Biochemist: The target is a DUF1320 domain-containing protein from Opitutaceae, possibly just one domain of it. What is the site like?

Structural biologist: It spans helices and loops, mixing hydrophobic and charged side chains. All structures and binding effects discussed here are computed, not measured.

Biochemist: The target sequence is MQWITLTAADLNDYLLAKQMEALRTKALAAGQADPFGPVAVDVVNKVRSYIASNTANRVSATPLAIPPELKIDTCYLIIAPMLGRLGIDLTKDQSEAVARAYSTLIGLRDKKLLVSMPDDPVEPDVQPESAPGFWGSDEKIPL

The starting design, an 83-residue minibinder, is SFNVTFFIFVFELEVARNEKYVKTVDGPDVSEEFVKDFYKVYKDFNSGFKANKKLFSKAEKKKVKKIAKALKKIEKQYKKLMQ

Co-folded model of the target and the binder:
């Protein structure tokens, strides 16, 4: 499965027209820090870290790529802090979607959720338990 | 103070939203509210860039040029839909 890299345009399906208008007003009136770039990087890296915490999953070698099935959840995880930094309210439905997105992250962390295997998986950086006594010797008690 | 990266981000979003709308709406169903909002977006883009042009790097001006071309295409599509 080819993983995706989110763009600003991907957020459009999850932002209301009035929120878009508020974003535009703030961009023209006051110099705010970029509300998308740093937030998106932090959120995407967190999502990738949660995926990688389950060794049955692999992350794509492409930086900032996510599985396409996590697109909606990841978009909401970006939108919440982006709008929050600018004092723009979420709707009740958006807040519920954010809560579900956090539940997805918990499912990944708790190893209850698998994602699609990327076409370019990073090899896990797992040190084998290389104590010779685990396998071909008479040592019986691992710690 | 004016933030160039935030300006570019917002107008890339506005381009994407309006491109999707003009590709999917039938001419009789074109919303007057969307058309009015688009012309306000276009005006705000041009005036915002003109007022702050010195703050944009060469690479950022290239992004602005792409946004301007996209807005012009969208305007032409709105005009066709309203005929």
């Amino acid at each position: 499965m080819q993983w995706i890299t989110l763009t600003a345009a991907d957020l459009n399906d999850y932002l209301l027209a009035k929120q878009m208008e508020a974003l535009r007003t703030k961009a023209l009136a006051a110099g705010q820090a970029d509300p998308f770039g740093p937030v998106a990087v932090d959120v995407v890296n967190k999502v990738r870290s949660y995926i990688a915490s389950n060794t049955a999953n692999r992350v794509s070698a492409t930086p900032l790529a996510i599985p396409p099935e996590l697109k909606i959840d990841t978009c909401y995880l970006i939108i919440a802090p982006m709008l929050g930094r600018l004092g723009i309210d979420l709707t009740k439905d958006q807040s519920e979607a954010v809560a579900r997105a956090y539940s997805t992250l918990i499912g990944l962390r708790d190893k209850k959720l698998l994602v699609s295997m990327p076409d370019d998986p990073v090899e896990p950086d797992v040190q084998p338990e290389s104590a010779p006594g685990f396998w071909g010797s008479d040592e019986k008690i691992p710690l | 103070s004016f933030n160039v990266t935030f300006f570019i981000f917002v107008f890339e979003l506005e381009v994407a939203r309006n491109e999707k709308y003009v590709k999917t709406v039938d001419g009789p169903d074109v919303s007057e509210e969307f058309v009015k909002d688009f012309y306000k977006v276009y005006k705000d883009f041009n005036s915002g860039f003109k007022a702050n042009k010195k703050l944009f790097s060469k690479a950022e001006k290239k992004k602005v040029k792409k946004i301007a071309k996209a807005l012009k295409k969208i305007e032409k599509q709105y005009k066709k839909l309203m005929q």

How do they meet?

Structural biologist: The binder's first helix lies against target residues including Met20, Leu23, Ala27 and Leu28. Its N-terminus meets the target loop around Gln32, and both its first and second helices approach target Arg24.

Biochemist: The first trial combines Asn3Ser and Thr5Gln in the binder. What happens?

Structural biologist: The design ranks better and becomes the parent. Asn3, in the N-terminal loop, hydrogen-bonds to the backbone of target Gln32, whereas the smaller serine rests against target Ala33. Gln5, like the threonine, touches target Asp34. Neither mutation can be credited separately.

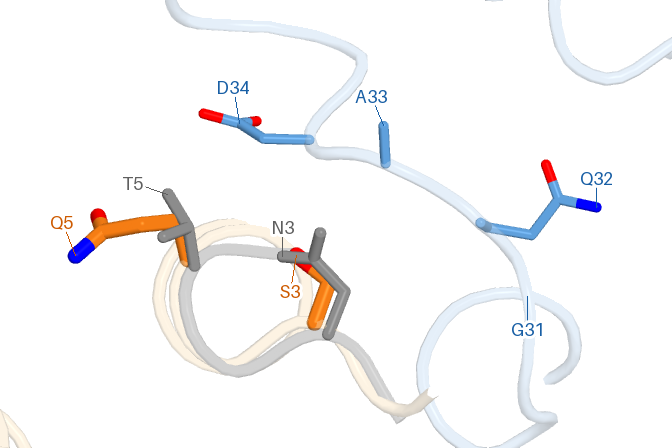
Asn3Ser and Thr5Gln beside target Gly31 to Asp34, with old side chains gray, new ones orange and target residues blue. The close-ups each come from a single predicted structure, whose polar contacts are dashed; only those that persist from model to model count as bonds in the text.

Biochemist: What about Arg17Glu, in the first helix?

Structural biologist: Predicted binding is reduced. Glutamate removes a positive charge near target Arg24, hydrogen-bonds to target Asn12 and touches Met20. That looks favorable, so the contacts don't explain the loss.

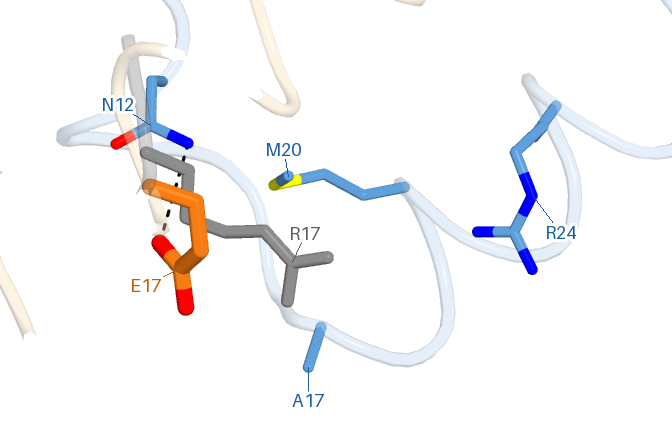
Arg17Glu with target Asn12, Met20 and Arg24.

Biochemist: And Asn46Asp, in the second helix?

Structural biologist: It ranks worse than the parent. Neither side chain touches the target consistently. Binder Ser3 leaves target Ala33, but any link to the added charge is unclear.

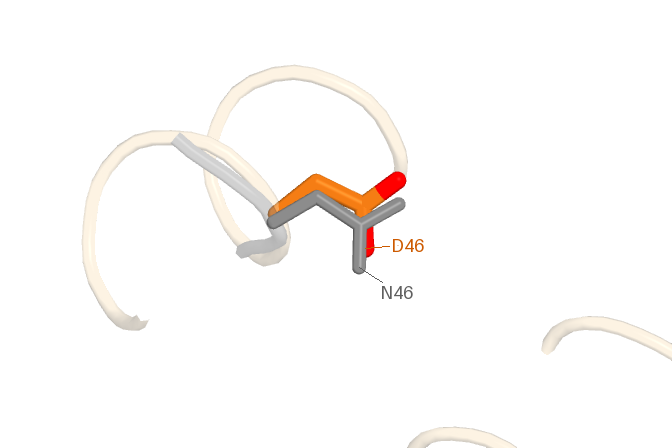
Asn46Asp, with no target residue near enough to draw.

Biochemist: Back in the first helix, how does Phe7Ile fare?

Structural biologist: It is a much poorer predicted binder. The phenylalanine lies against target Leu28, while isoleucine meets Ala27 instead, and the binder's N-terminal contacts rearrange. A shorter, branched side chain apparently cannot replace the ring.

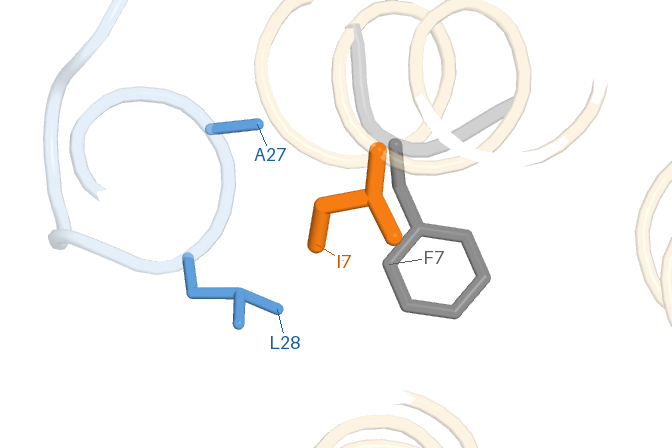
Phe7Ile with target Ala27 and Leu28.

Biochemist: What does Phe6Tyr do?

Structural biologist: It is inferior by the score. Phe6 nestles among target Leu23, Lys26, Ala27, Gln32, Asp34, Pro35 and Leu86. Tyrosine keeps most of those neighbors and hydrogen-bonds to the Leu23 backbone, but loses Leu86. This pocket probably prefers a wholly nonpolar side chain.

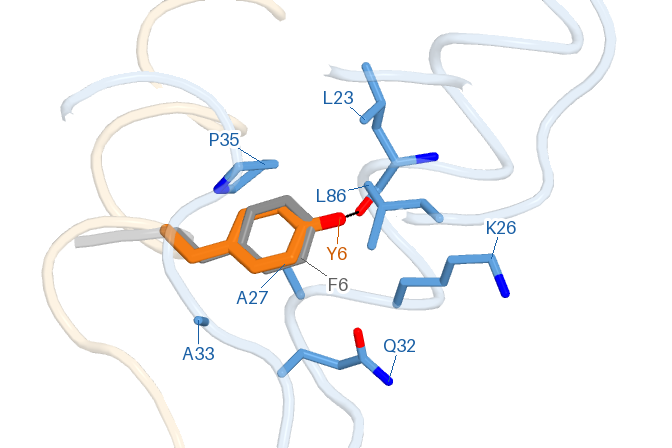
Phe6Tyr among target Leu23, Lys26, Ala27, Gln32, Pro35 and Leu86.

Biochemist: And Gln5Tyr, next door?

Structural biologist: It ranks far worse. Glutamine sits against target Asp34, but with tyrosine the prediction yields no reliable binding arrangement. The ring may be too bulky here, though that is conjecture.

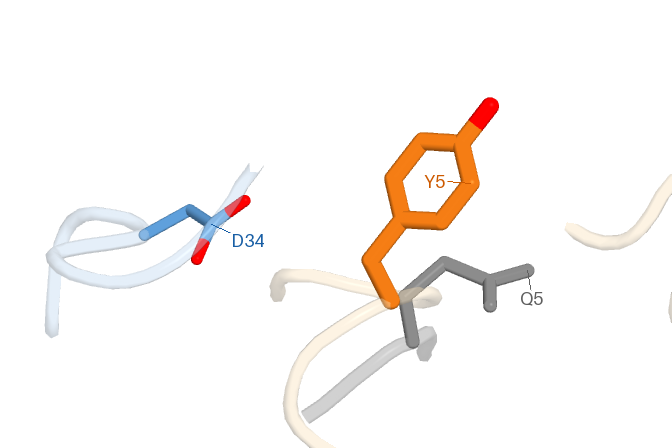
Gln5Tyr near target Asp34.

Biochemist: What comes of pairing Phe2Leu with Leu13Phe?

Structural biologist: Predicted binding is greatly reduced. Binder position 2, in the loop, only grazes the target either way. In the first helix, Leu13 touches target Met20 and makes a backbone hydrogen bond to Asn12. Phenylalanine loses that bond while contacting target Leu11, Asn12, Leu15 and Met20. This trial cannot apportion the blame.

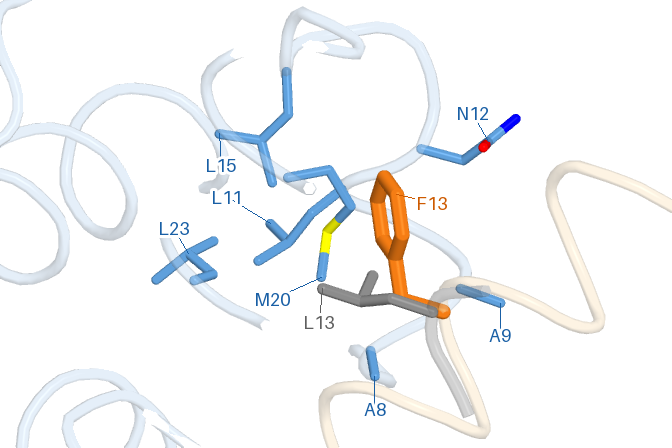
Leu13Phe with target Leu11, Asn12, Leu15 and Met20.

Biochemist: How about Phe7Ala?

Structural biologist: It is predicted to bind far more weakly. Alanine scarcely reaches target Ala27 and Leu28. Binder Phe2 and Phe11 pick up contact with Leu28, evidently without compensating. As with isoleucine, the missing ring is the likely cause.

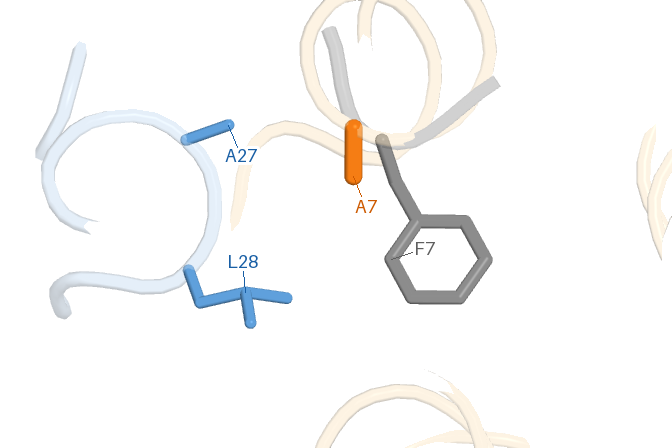
Phe7Ala beside target Ala27 and Leu28.

Biochemist: What is the effect of Phe9Gln?

Structural biologist: The design is far inferior by the score. From the first helix, Phe9 reaches a hydrophobic patch of target Ala8, Leu11, Phe36 and Met82. Glutamine retains only Phe36, and its polar amide presumably suits those surroundings badly.

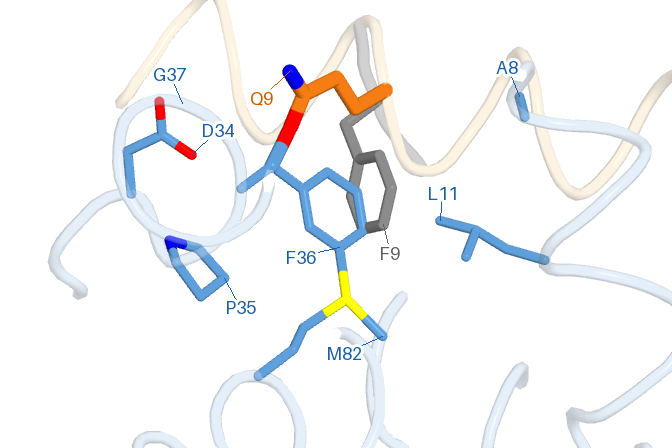
Phe9Gln with target Ala8, Leu11, Phe36 and Met82.

Biochemist: And Phe6Gln?

Structural biologist: It is a far poorer predicted binder. Glutamine hydrogen-bonds to the backbones of target Leu23 and Gln32 and still reaches Leu86, but loses the ring's packing against Leu23, Lys26, Gln32 and Asp34. Together with tyrosine, this suggests that hydrogen bonds are a poor trade for nonpolar fit here.

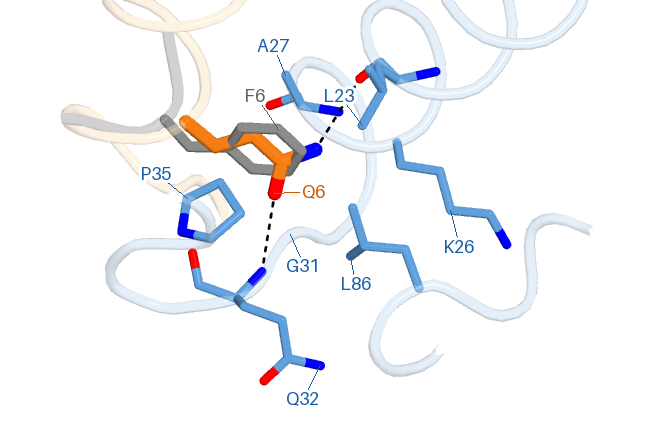
Phe6Gln among target Leu23, Ala27, Gln32, Pro35 and Leu86.

Biochemist: What happens with Glu14Phe, in the first helix?

Structural biologist: Predicted binding is improved, and this becomes the parent. Glutamate touches target Met20 and forms a salt bridge with Arg24; phenylalanine lies against both. Binder Asp37 also loses its salt bridge to Arg24, while binder Leu13 gains target Leu15. A ring covering methionine and arginine may be worth more than exposed charge pairs.

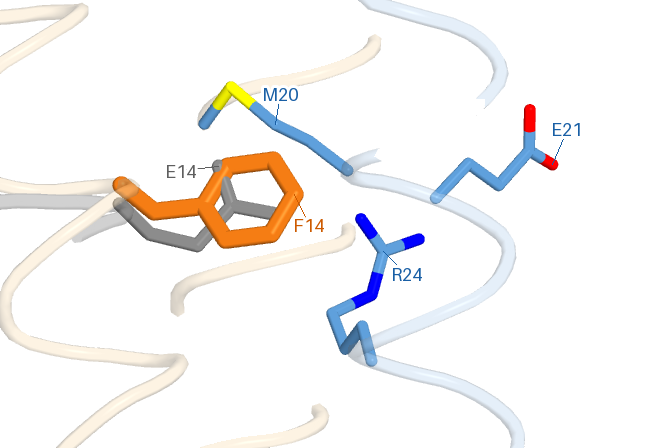
Glu14Phe with target Met20, Glu21 and Arg24.

Biochemist: How does Ser3Thr compare with that parent?

Structural biologist: It ranks much worse. Threonine gives up serine's contact with target Ala33, touches Asp34 and hydrogen-bonds to the Gln32 backbone. The extra methyl may shift the binder's loop, though the contacts hardly explain so large a loss.

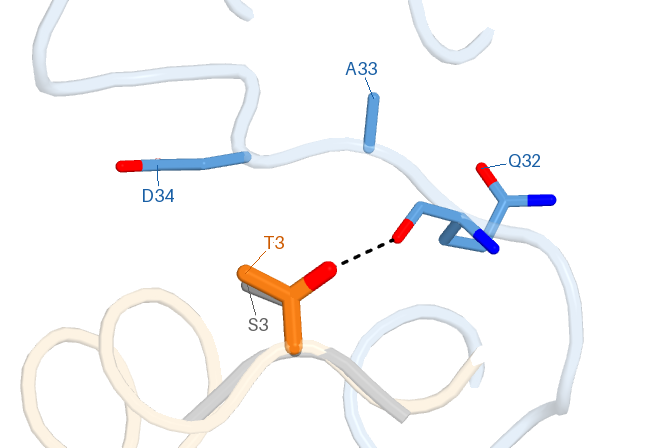
Ser3Thr beside target Gln32, Ala33 and Asp34.

Biochemist: And Phe14Ile?

Structural biologist: It is predicted to bind much more weakly. Isoleucine keeps target Arg24 but loses Met20, and binder Leu13 slips from target Leu15 to Met20. Hydrophobicity alone seems insufficient; the broad, flat ring probably matters.

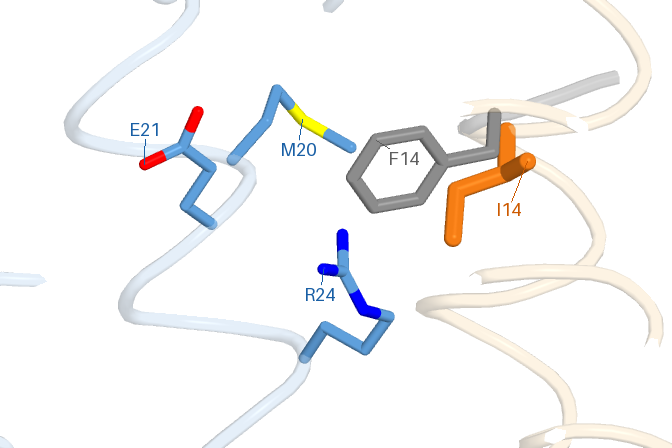
Phe14Ile with target Met20, Glu21 and Arg24.

Biochemist: What does Leu13Met give?

Structural biologist: A much poorer predicted binder. In this parent, leucine sits against target Asn12 and Leu15. Methionine touches target Ala8, Leu15 and Met20, with a backbone hydrogen bond to Asn12. Despite its wider reach, the flexible chain may fit less snugly.

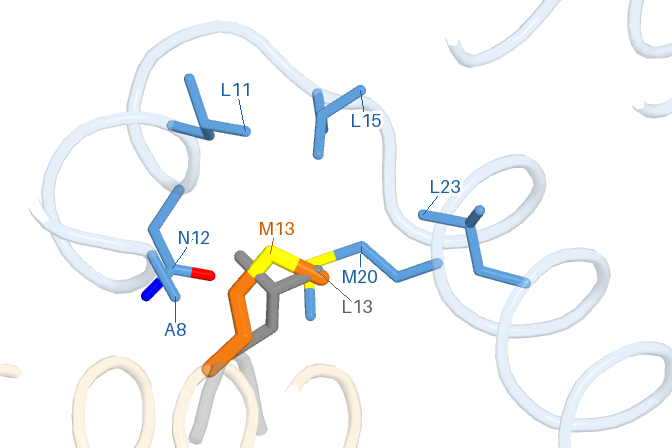
Leu13Met with target Ala8, Asn12, Leu15 and Met20.

Biochemist: What about Leu13Phe by itself?

Structural biologist: Predicted binding is sharply reduced. The ring keeps target Asn12 but exchanges Leu15 for Met20, and binder Arg17 loses Met20. So this mutation is harmful alone in this parent, perhaps through excess bulk.

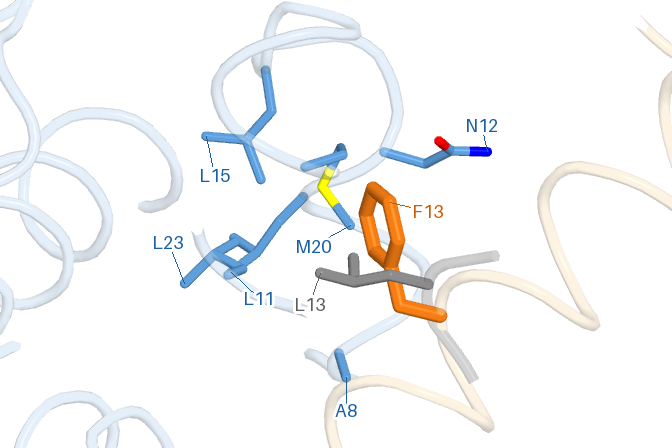
Leu13Phe with target Asn12, Leu15 and Met20.

Biochemist: And Leu13Ala?

Structural biologist: It is far inferior by the score. Alanine touches target Met20 and makes the backbone hydrogen bond to Asn12, but misses Leu15. Binder Phe14 and Arg17 lose Met20, and binder Phe11 loses target Arg24. With smaller, bulkier and unbranched replacements all ranking lower, leucine's particular shape seems to seat the helix.

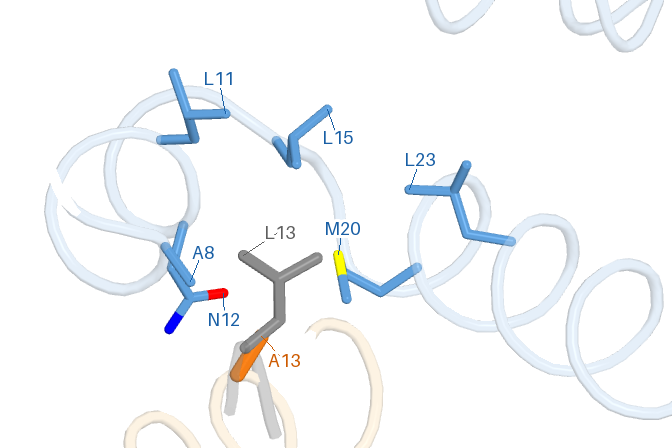
Leu13Ala with target Asn12, Leu15 and Met20.

Biochemist: How does Phe11Leu turn out?

Structural biologist: It ranks far worse. Phe11, also in the first helix, spans target Arg24 and Leu28, while leucine has no lasting hold on the target. Binder Phe14 also loses target Met20 and Arg24, suggesting that the two rings support each other's placement.

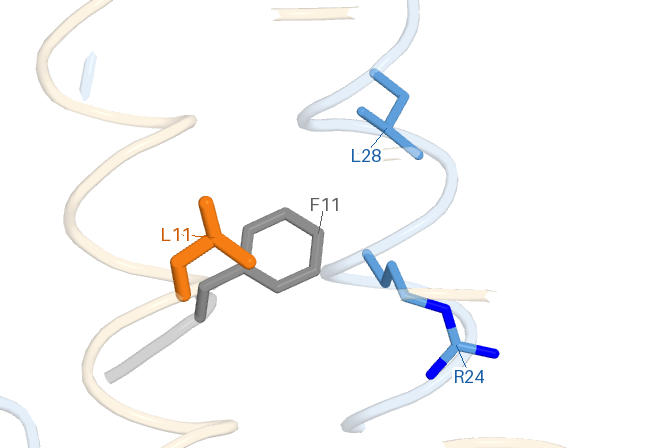
Phe11Leu with target Arg24 and Leu28.

Biochemist: And Ala16Val, further along that helix?

Structural biologist: It is predicted to bind far more weakly. Both side chains touch target Ala9 and Asn12, but with valine, binder Leu13 moves from target Leu15 to Met20. Valine may crowd a close approach, and it also favors helices less than alanine does.

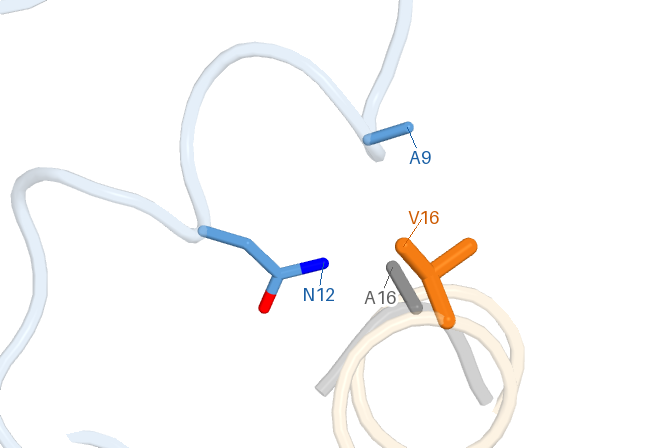
Ala16Val beside target Ala9 and Asn12.

Biochemist: What does Arg17Glu do in the current parent?

Structural biologist: The design is a better predicted binder, and the mutation is kept. Like the arginine, glutamate touches target Met20, but it adds a salt bridge with Arg24. Binder Lys40 no longer places a like charge near Arg24, and binder Asp44 loses its salt bridge there. Binder Leu13 gains Met20 as Phe14 loses it.

The same mutation ranked worse with Glu14 present, when it formed no such bridge. Replacing that neighboring acid may have freed Arg24 to pair with Glu17.

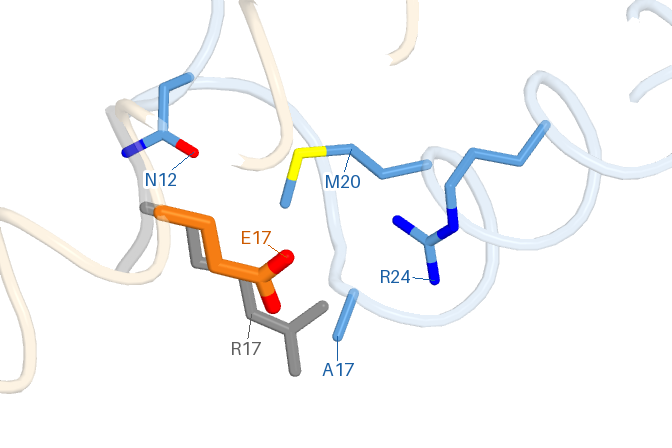
Arg17Glu with target Asn12, Met20 and Arg24.

Biochemist: Which design is best overall?

Structural biologist: That one, carrying Asn3Ser, Thr5Gln, Glu14Phe and Arg17Glu. It ranks far better than the start, and its interface is predicted with confidence.

Its sequence is SFSVQFFIFVFELFVAENEKYVKTVDGPDVSEEFVKDFYKVYKDFNSGFKANKKLFSKAEKKKVKKIAKALKKIEKQYKKLMQ

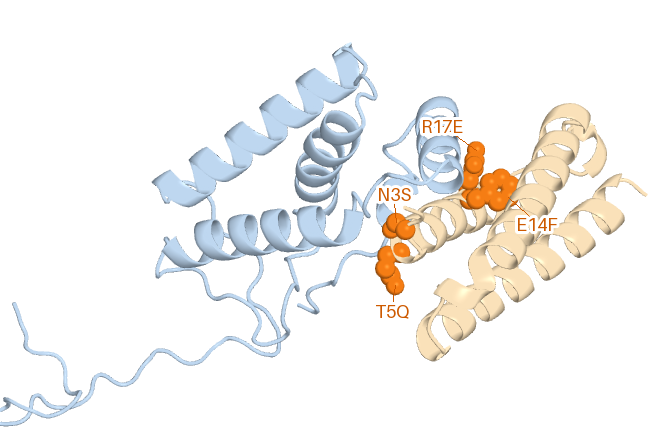
The final complex, with the target pale blue, the binder pale orange and side chains that differ from the start as orange spheres.

Biochemist: So what does this target want from a binder?

Structural biologist: The predictions favor a helix rich in phenylalanine. Binder Phe6 fills the pocket between target Leu23, Pro35 and Leu86, Phe9 covers the patch around target Phe36 and Met82, and Phe7, Phe11 and Phe14 lie over target Leu28 and Arg24. Further along the binder, they favor leucine at 13 against target Leu15, a small alanine at 16, and glutamate at 17 to pair with target Arg24, provided position 14 is phenylalanine rather than another acid. Near the target's Ala33 and Asp34, they favor the modest polar pair Ser3 and Gln5.

They argue against polar groups at binder positions 6 and 9, aliphatic replacements for the rings at 7, 11 and 14, reshaping Leu13, and extra bulk at 3, 5 or 16. New hydrogen bonds are not expected to make up for lost hydrophobic fit, and each charge needs judging alongside its neighbors.